# Designing a minibinder against a bacterial acetyltransferase

Target, bacterial 2,3,4,5-tetrahydropyridine-2,6-dicarboxylate N-acetyltransferase: MVHADPGVPCVIGRRVTVGHRAILHGCIVEDDCLIGMGAILLNGVRVGSGSVVGAGAMLTEGTEVPPDSLVLGVPGKVVRQVDEAMRGRIDHAWRHYVEEARRHRDGDFPIAPPTMKG

Starting minibinder, 74 residues: SYLIIQLLEDGIINPDERLIIYIFERGDYTVYFVIDEESEEPLKVIIPRKDGSYNVLKVSKEEFYRLFREFKNQ

Here is the predicted structure of the unmutated complex.
Amino acid sequence: MVHADPGVPCVIGRRVTVGHRAILHGCIVEDDCLIGMGAILLNGVRVGSGSVVGAGAMLTEGTEVPPDSLVLGVPGKVVRQVDEAMRGRIDHAWRHYVEEARRHRDGDFPIAPPTMKG
Amino acid sequence: SYLIIQLLEDGIINPDERLIIYIFERGDYTVYFVIDEESEEPLKVIIPRKDGSYNVLKVSKEEFYRLFREFKNQ
Repeated sequence: MVHADPGVPCVIGRRVTVGHRAILHGCIVEDDCLIGMGAILLNGVRVGSGSVVGAGAMLTEGTEVPPDSLVLGVPGKVVRQVDEAMRGRIDHAWRHYVEEARRHRDGDFPIAPPTMKG
Repeated sequence: SYLIIQLLEDGIINPDERLIIYIFERGDYTVYFVIDEESEEPLKVIIPRKDGSYNVLKVSKEEFYRLFREFKNQ
């Protein structure tokens, strides 16, 4: 067995919102996506830009979501294109994170973990 | 998985950056290696703690890759 690769990483694009309890396993989420609460994105999933993954949706391994798509269900399926109302919600959702990032940018954080040596 | 959401909410990672996040588990702890996708520059090493908090390590580029290689090879 050839063993040279690390685990499959997650790629998170710009202006992406990820809802609480969402699980992302080695997937690519392109710019301007909204990942609903409790959604599950398995290895090899790619969510095209400007898409909405509905709450609780489960995207099985290798699922490719075109840009500007609304995905619902278990297993997740594209049900229609994102409309203007959904775009507005995407834009609104990520702005909250920008405000939080600004408030915490200069905060003090521990530099070294106490338990990494051993 | 829950840590990514928490990092966004806490402002530790910036929504205006495209990120590659490697996750390694080591017995009692997990380590996240965060890289800027466009520049490929290392950004942060993050270690969650059992109480739900986390440590953010500010490391040099050399220290980042040394740690990354150690975790990758185990």

The site comprises a short target strand (C10 to I12), the loops on either side, and a helix bearing W94, Y97 and V98. All structures and binding changes here are computed, and none has been checked by experiment.

Mutations always refer to the binder. Each variant is built on and compared with the reference, the best design so far.

## The first strand and the loop before it

Q: What does F24P do in the first strand?

A: It is predicted to weaken binding. F24 rests against target P6, and the variant cannot be placed reliably. Proline removes the aromatic ring and a backbone NH, so both the contact and the strand may suffer.

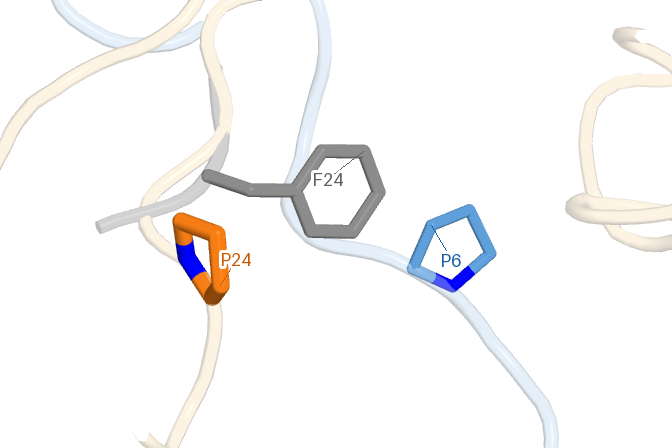
F24P overlaid on the reference pose near target P6, with the old side chain gray, the new one orange and target residues blue. These views use one predicted model apiece and draw its polar contacts as dashes; a bond that most other predictions lack is treated as absent in the text.

Q: What about R18K, I21T and Y22F together?

A: This is a far poorer predicted binder, with no dependable pose. In the reference, R18 forms salt bridges with target E30 and D31, I21 makes a backbone hydrogen bond with target C10, and Y22 meets target P9. The loss could involve any of them.

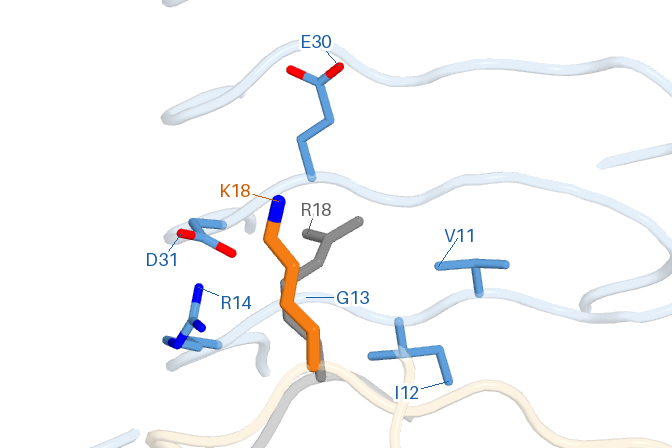
R18K near target R14, E30 and D31.

Q: How does the loop mutation R18K fare alone?

A: It is predicted to bind worse, though less drastically than the triple variant, and its pose is uncertain. Lysine keeps the charge but may lack the reach and forked tip that let arginine engage both target carboxylates.

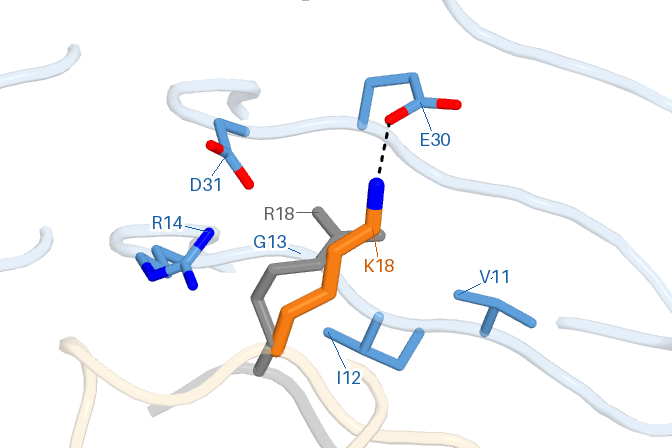
R18K alongside target G13, R14, E30 and D31.

Q: What follows from P15A with Y22M?

A: The pair is predicted to diminish binding sharply, leaving no clear pose. P15 lies against target Y97 and V98 while its backbone bonds to target R15. Losing either its rigid ring or the Y22 ring beside target P9 could be responsible.

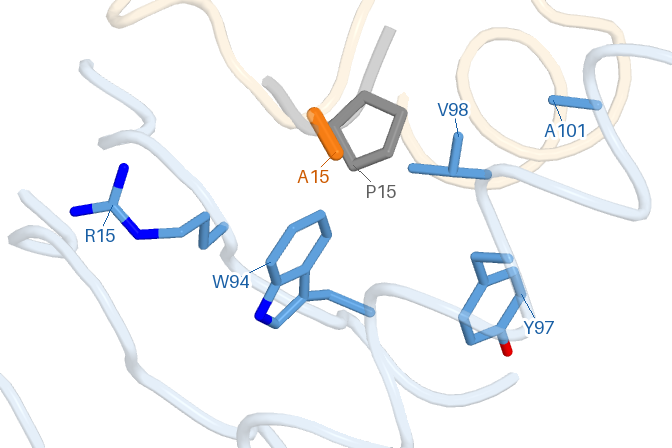
P15A near target R15, W94, Y97 and V98.

Q: What does I21A do in the first strand?

A: It is predicted to weaken binding, and the placement becomes unreliable. Alanine could still make the backbone bond to target C10, so that contact does not explain the loss. Isoleucine's hydrophobic bulk may help hold the strand in shape.

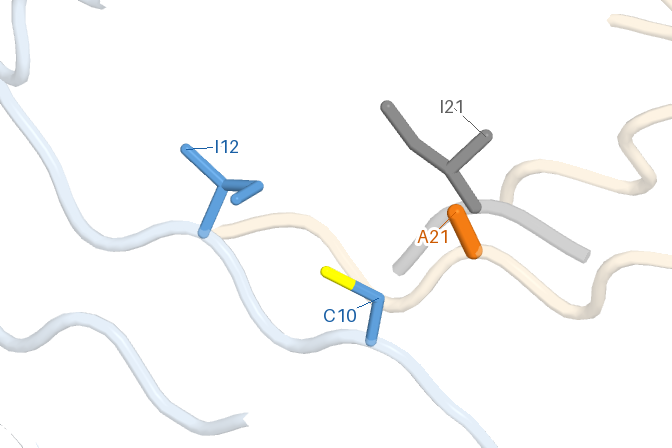
I21A beside target C10 and I12.

Q: How do Y2Q, R18D and L67W fare together?

A: The variant is predicted to bind much worse, with no settled pose. Y2 normally touches target R21, while L67 has no lasting contact. Aspartate facing target E30 and D31 is a plausible source of repulsion, but its effect is not isolated.

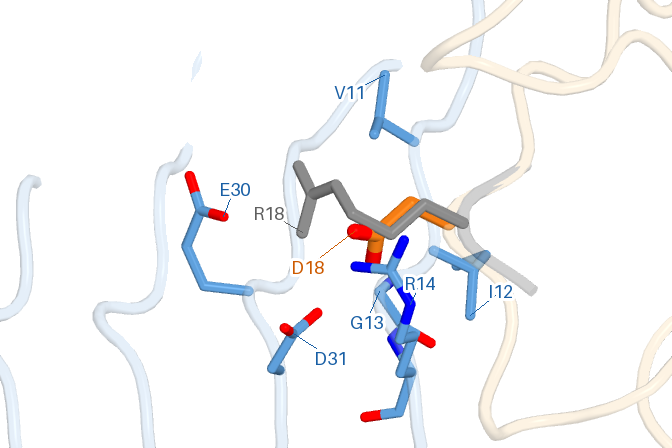
R18D overlaid on the reference pose near target R14, E30 and D31.

Q: What about I20F in the first strand?

A: It is predicted to diminish binding greatly, and no trustworthy pose emerges. I20 sits against target P9, between two binder residues that pair with the target's backbone. A phenyl ring may be too bulky there.

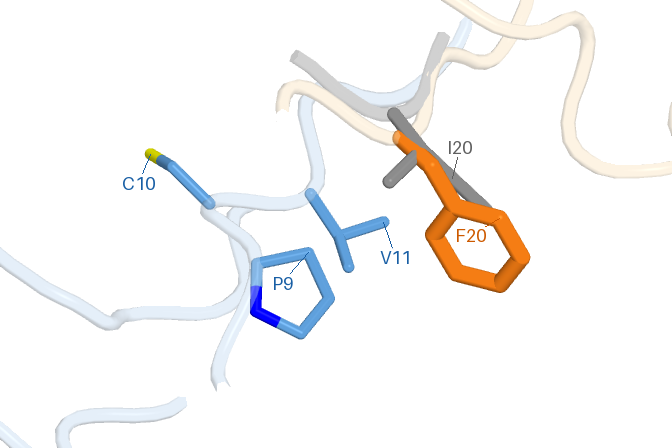
I20F beside target P9, C10 and V11.

## The loops and the surrounding contacts

Q: What happens with L8F in the first helix and I47V in the third strand?

A: Predicted binding is about the same, so neither is kept. F8 meets target Y97 as leucine does, while the shorter V47 loses target P113. Unless the effects cancel, both positions have some latitude.

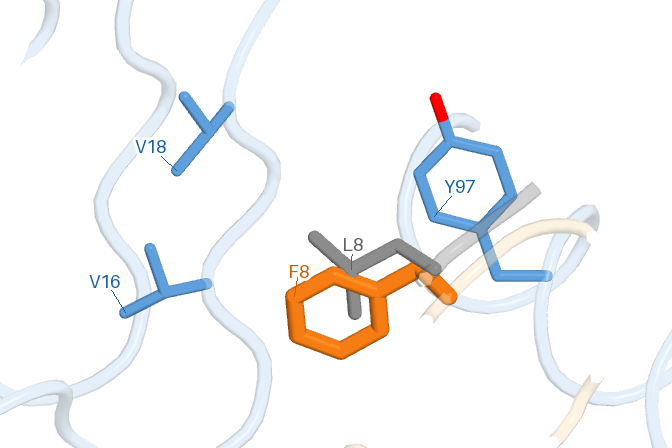
L8F near target V16, V18 and Y97.

Q: How does R18M fare?

A: It is a much poorer predicted binder, without a reliable pose. Methionine could cover target G13 and R14 but cannot form salt bridges with target E30 and D31. Since lysine costs less, positive charge appears to matter, as does arginine's shape.

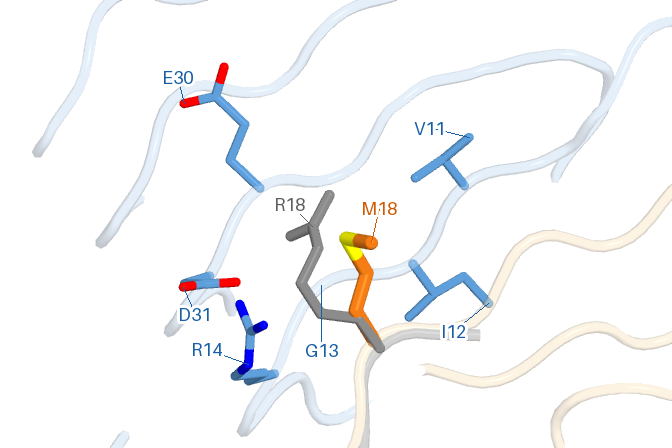
R18M near target G13, R14, E30 and D31.

Q: What does D16E do in the same loop?

A: It is predicted to strengthen binding and becomes the reference. Glutamate keeps the salt bridge with target R15 and now also lies along that residue. The extra methylene probably allows a closer fit at the same charge.

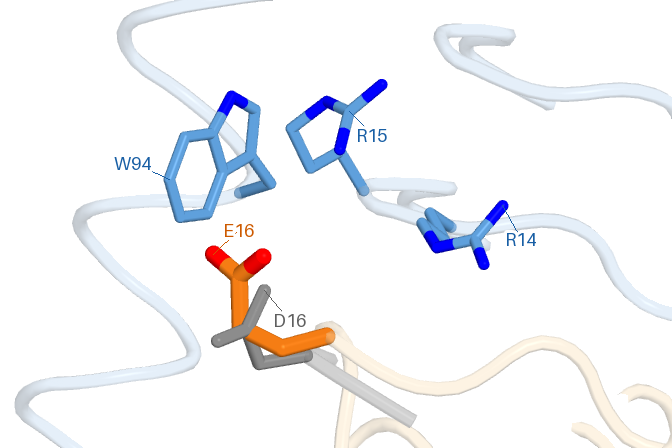
D16E near target R14, R15 and W94.

Q: And P15W, next door?

A: It is predicted to bind worse. Tryptophan touches target W94, Y97 and V98, where proline in this reference touches only V98. However, the binder shifts, the backbone bond to target R15 disappears, and E9 leaves target Y97. The added surface, and a new bond from Q74 to target H3, apparently cannot compensate.

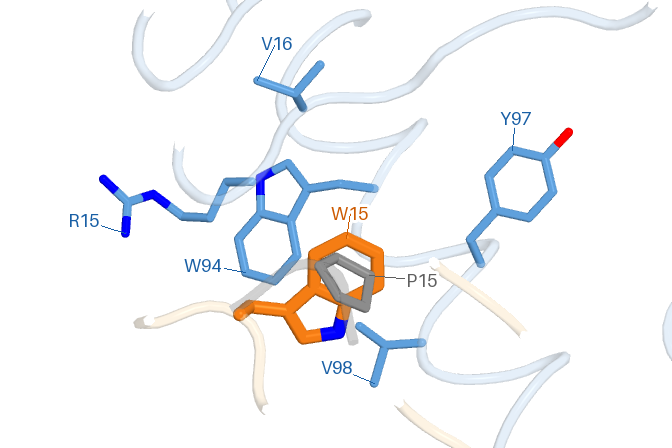
P15W among target R15, W94, Y97 and V98.

Q: What does the loop mutation E37D do?

A: Predicted binding is essentially unchanged, and the reference stays. Either acid only grazes target V11. Elsewhere, E9 gains contact with target E100 and R18 with target V11, to no evident benefit.

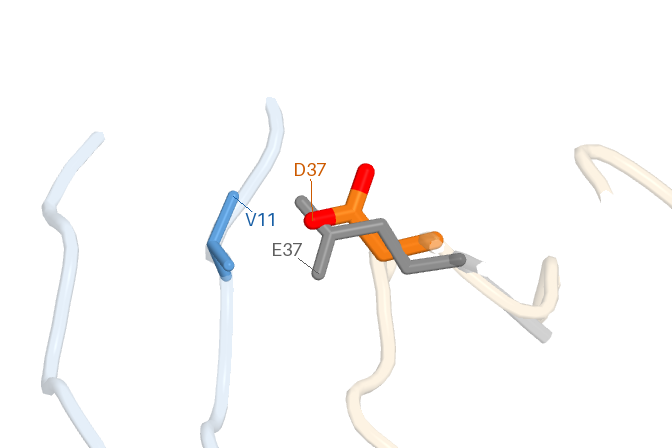
E37D beside target V11.

Q: What about V56D in the fourth strand?

A: It is predicted to bind about equally well and is not kept. Neither valine in this reference nor aspartate holds a steady contact with the target, which may be why the charge is tolerated.

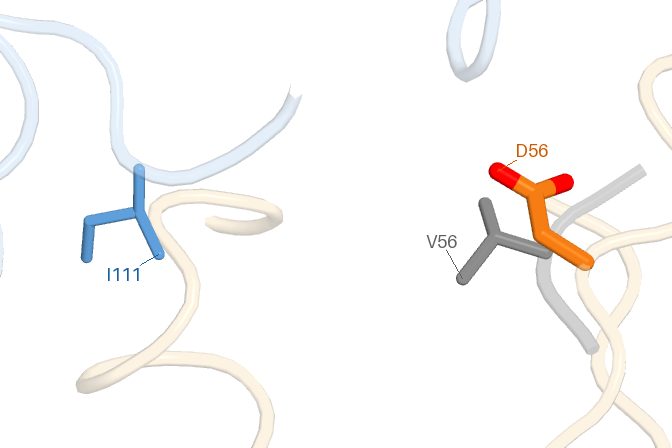
V56D near target I111.

Q: How do G11Y, P15E and N55F fare together?

A: They are predicted to weaken binding severely, and the pose becomes uncertain. In the reference, G11 skims target A101 and R105, P15 meets target R15 and V98, and N55 touches target P114. Crowding from the new rings or a charge beside target V98 could each contribute.

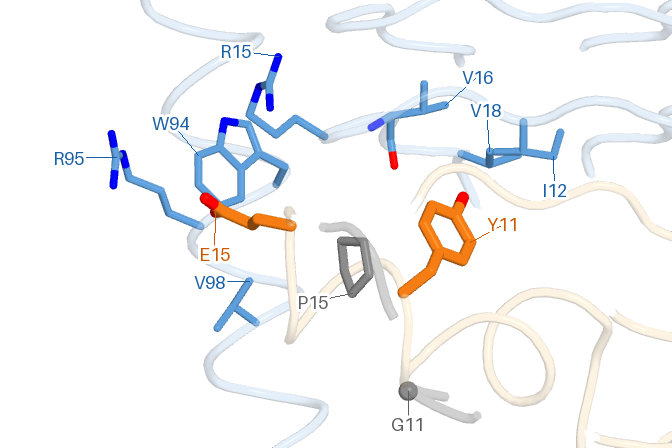
P15E and G11Y overlaid on the reference pose near target R15, V18, W94 and V98.

## The first helix and nearby loops

Q: What follows from Y2S with I5N in the first helix?

A: The pair is predicted to boost binding, and both enter the reference. The binder shifts, and position 5 trades nonpolar contact with target V18 and G19 for a hydrogen bond to the V18 backbone and contact with target Y97. Y2 only brushes target A22, and S2 only brushes target V18 to H20. The new bond is a likely contributor, though neither mutation is tested alone.

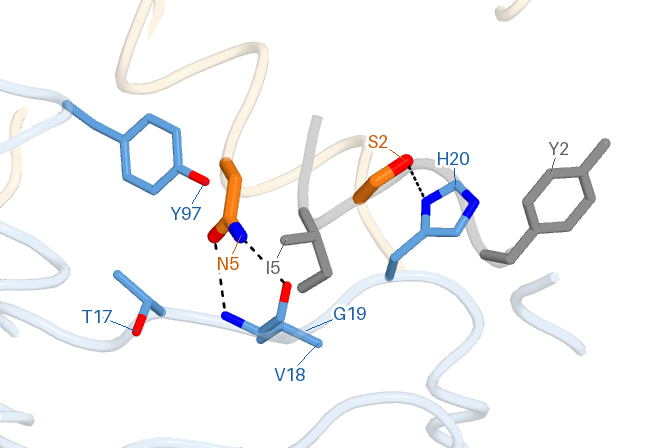
I5N and Y2S near target V18, G19, H20 and Y97, with the old binder overlaid on the new pose.

Q: What about R18E with Y22L?

A: The variant is predicted to bind far worse and has no dependable pose. E18 puts an acid where arginine pairs with target E30 and D31, and L22 removes a ring from target G7 and P9. Repulsion fits the other results at position 18, but Y22L may share the cost.

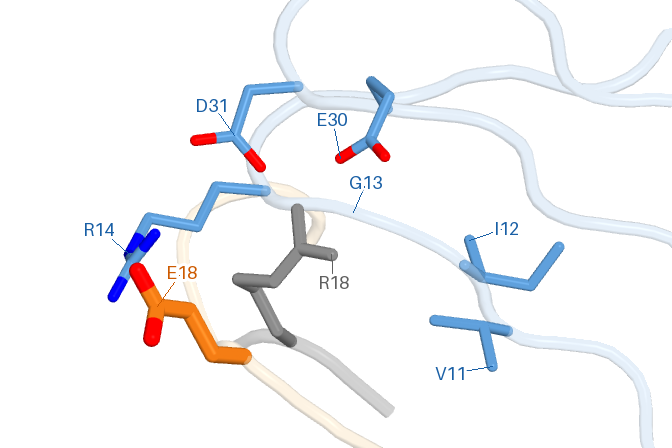
R18E overlaid on the reference pose near target R14, E30 and D31.

Q: How do S2Y, E37K and K58R fare together?

A: This is a better predicted binder, and all three are carried forward. In a shifted pose, the restored Y2 lies against target R21 and I23, and K37 makes fuller contact with target V11. R58, like K58, has no steady contact. E9 leaves the like-charged target E100 and hydrogen bonds to target H96, while L8 reaches target V18. The gain cannot be assigned to one mutation.

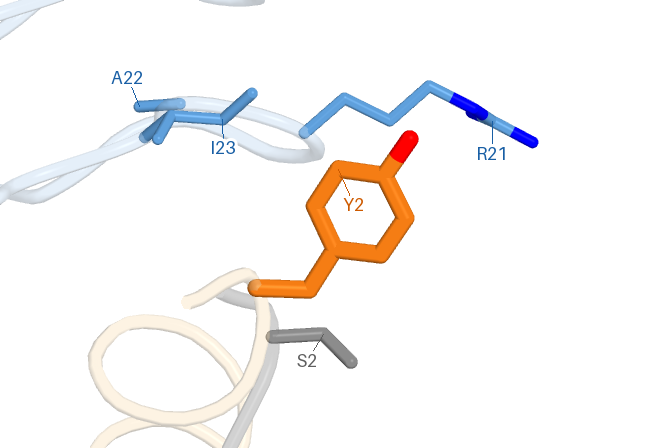
S2Y near target R21, A22 and I23, with the old binder overlaid on the new pose.

Q: What does the loop mutation E17N do?

A: It is predicted to diminish binding. Both residues only skim target I12 to R14, so local contacts explain little. The binder shifts, however: Y2 loses target I23, L8 loses target V18, and E9 returns to target E100. The negative charge may help orient the binder near target R14.

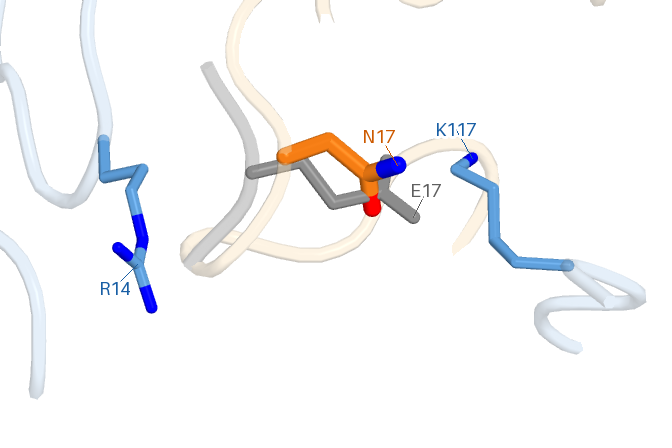
E17N near target R14 and K117.

## What this target wants

The best design carries I5N, D16E, E37K and K58R and is predicted to bind far better than the start: SYLINQLLEDGIINPEERLIIYIFERGDYTVYFVIDKESEEPLKVIIPRKDGSYNVLRVSKEEFYRLFREFKNQ

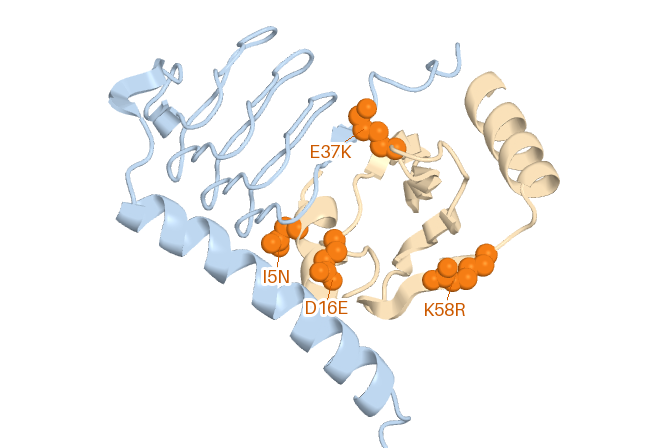
The final complex, with the target pale blue, the binder pale orange and side chains that differ from the start as orange spheres.

The predictions favor an intact first strand, with the backbones of L19 and I21 bonded to target I12 and C10. Isoleucine suits positions 20 and 21, and F24 covers target P6. Y22 meets target P9, though it is never changed alone.

In the preceding loop, they favor compact, rigid P15 against the target helix, glutamate at 16 and 17, and arginine at 18 facing target D31. In the final model, E16 lies against target W94 and V98 rather than forming its earlier salt bridge.

With less direct evidence, they favor aromatic Y2 against target R21 and I23, a hydrogen-bonding N5 at the target V18 backbone, a hydrophobic residue at 8, E9 directed toward target H96, and the long chain of K37 against target V11.

The predictions argue against replacing R18, even with lysine, and against added bulk at 15 or 20, alanine at 21, proline at 24 and asparagine at 17.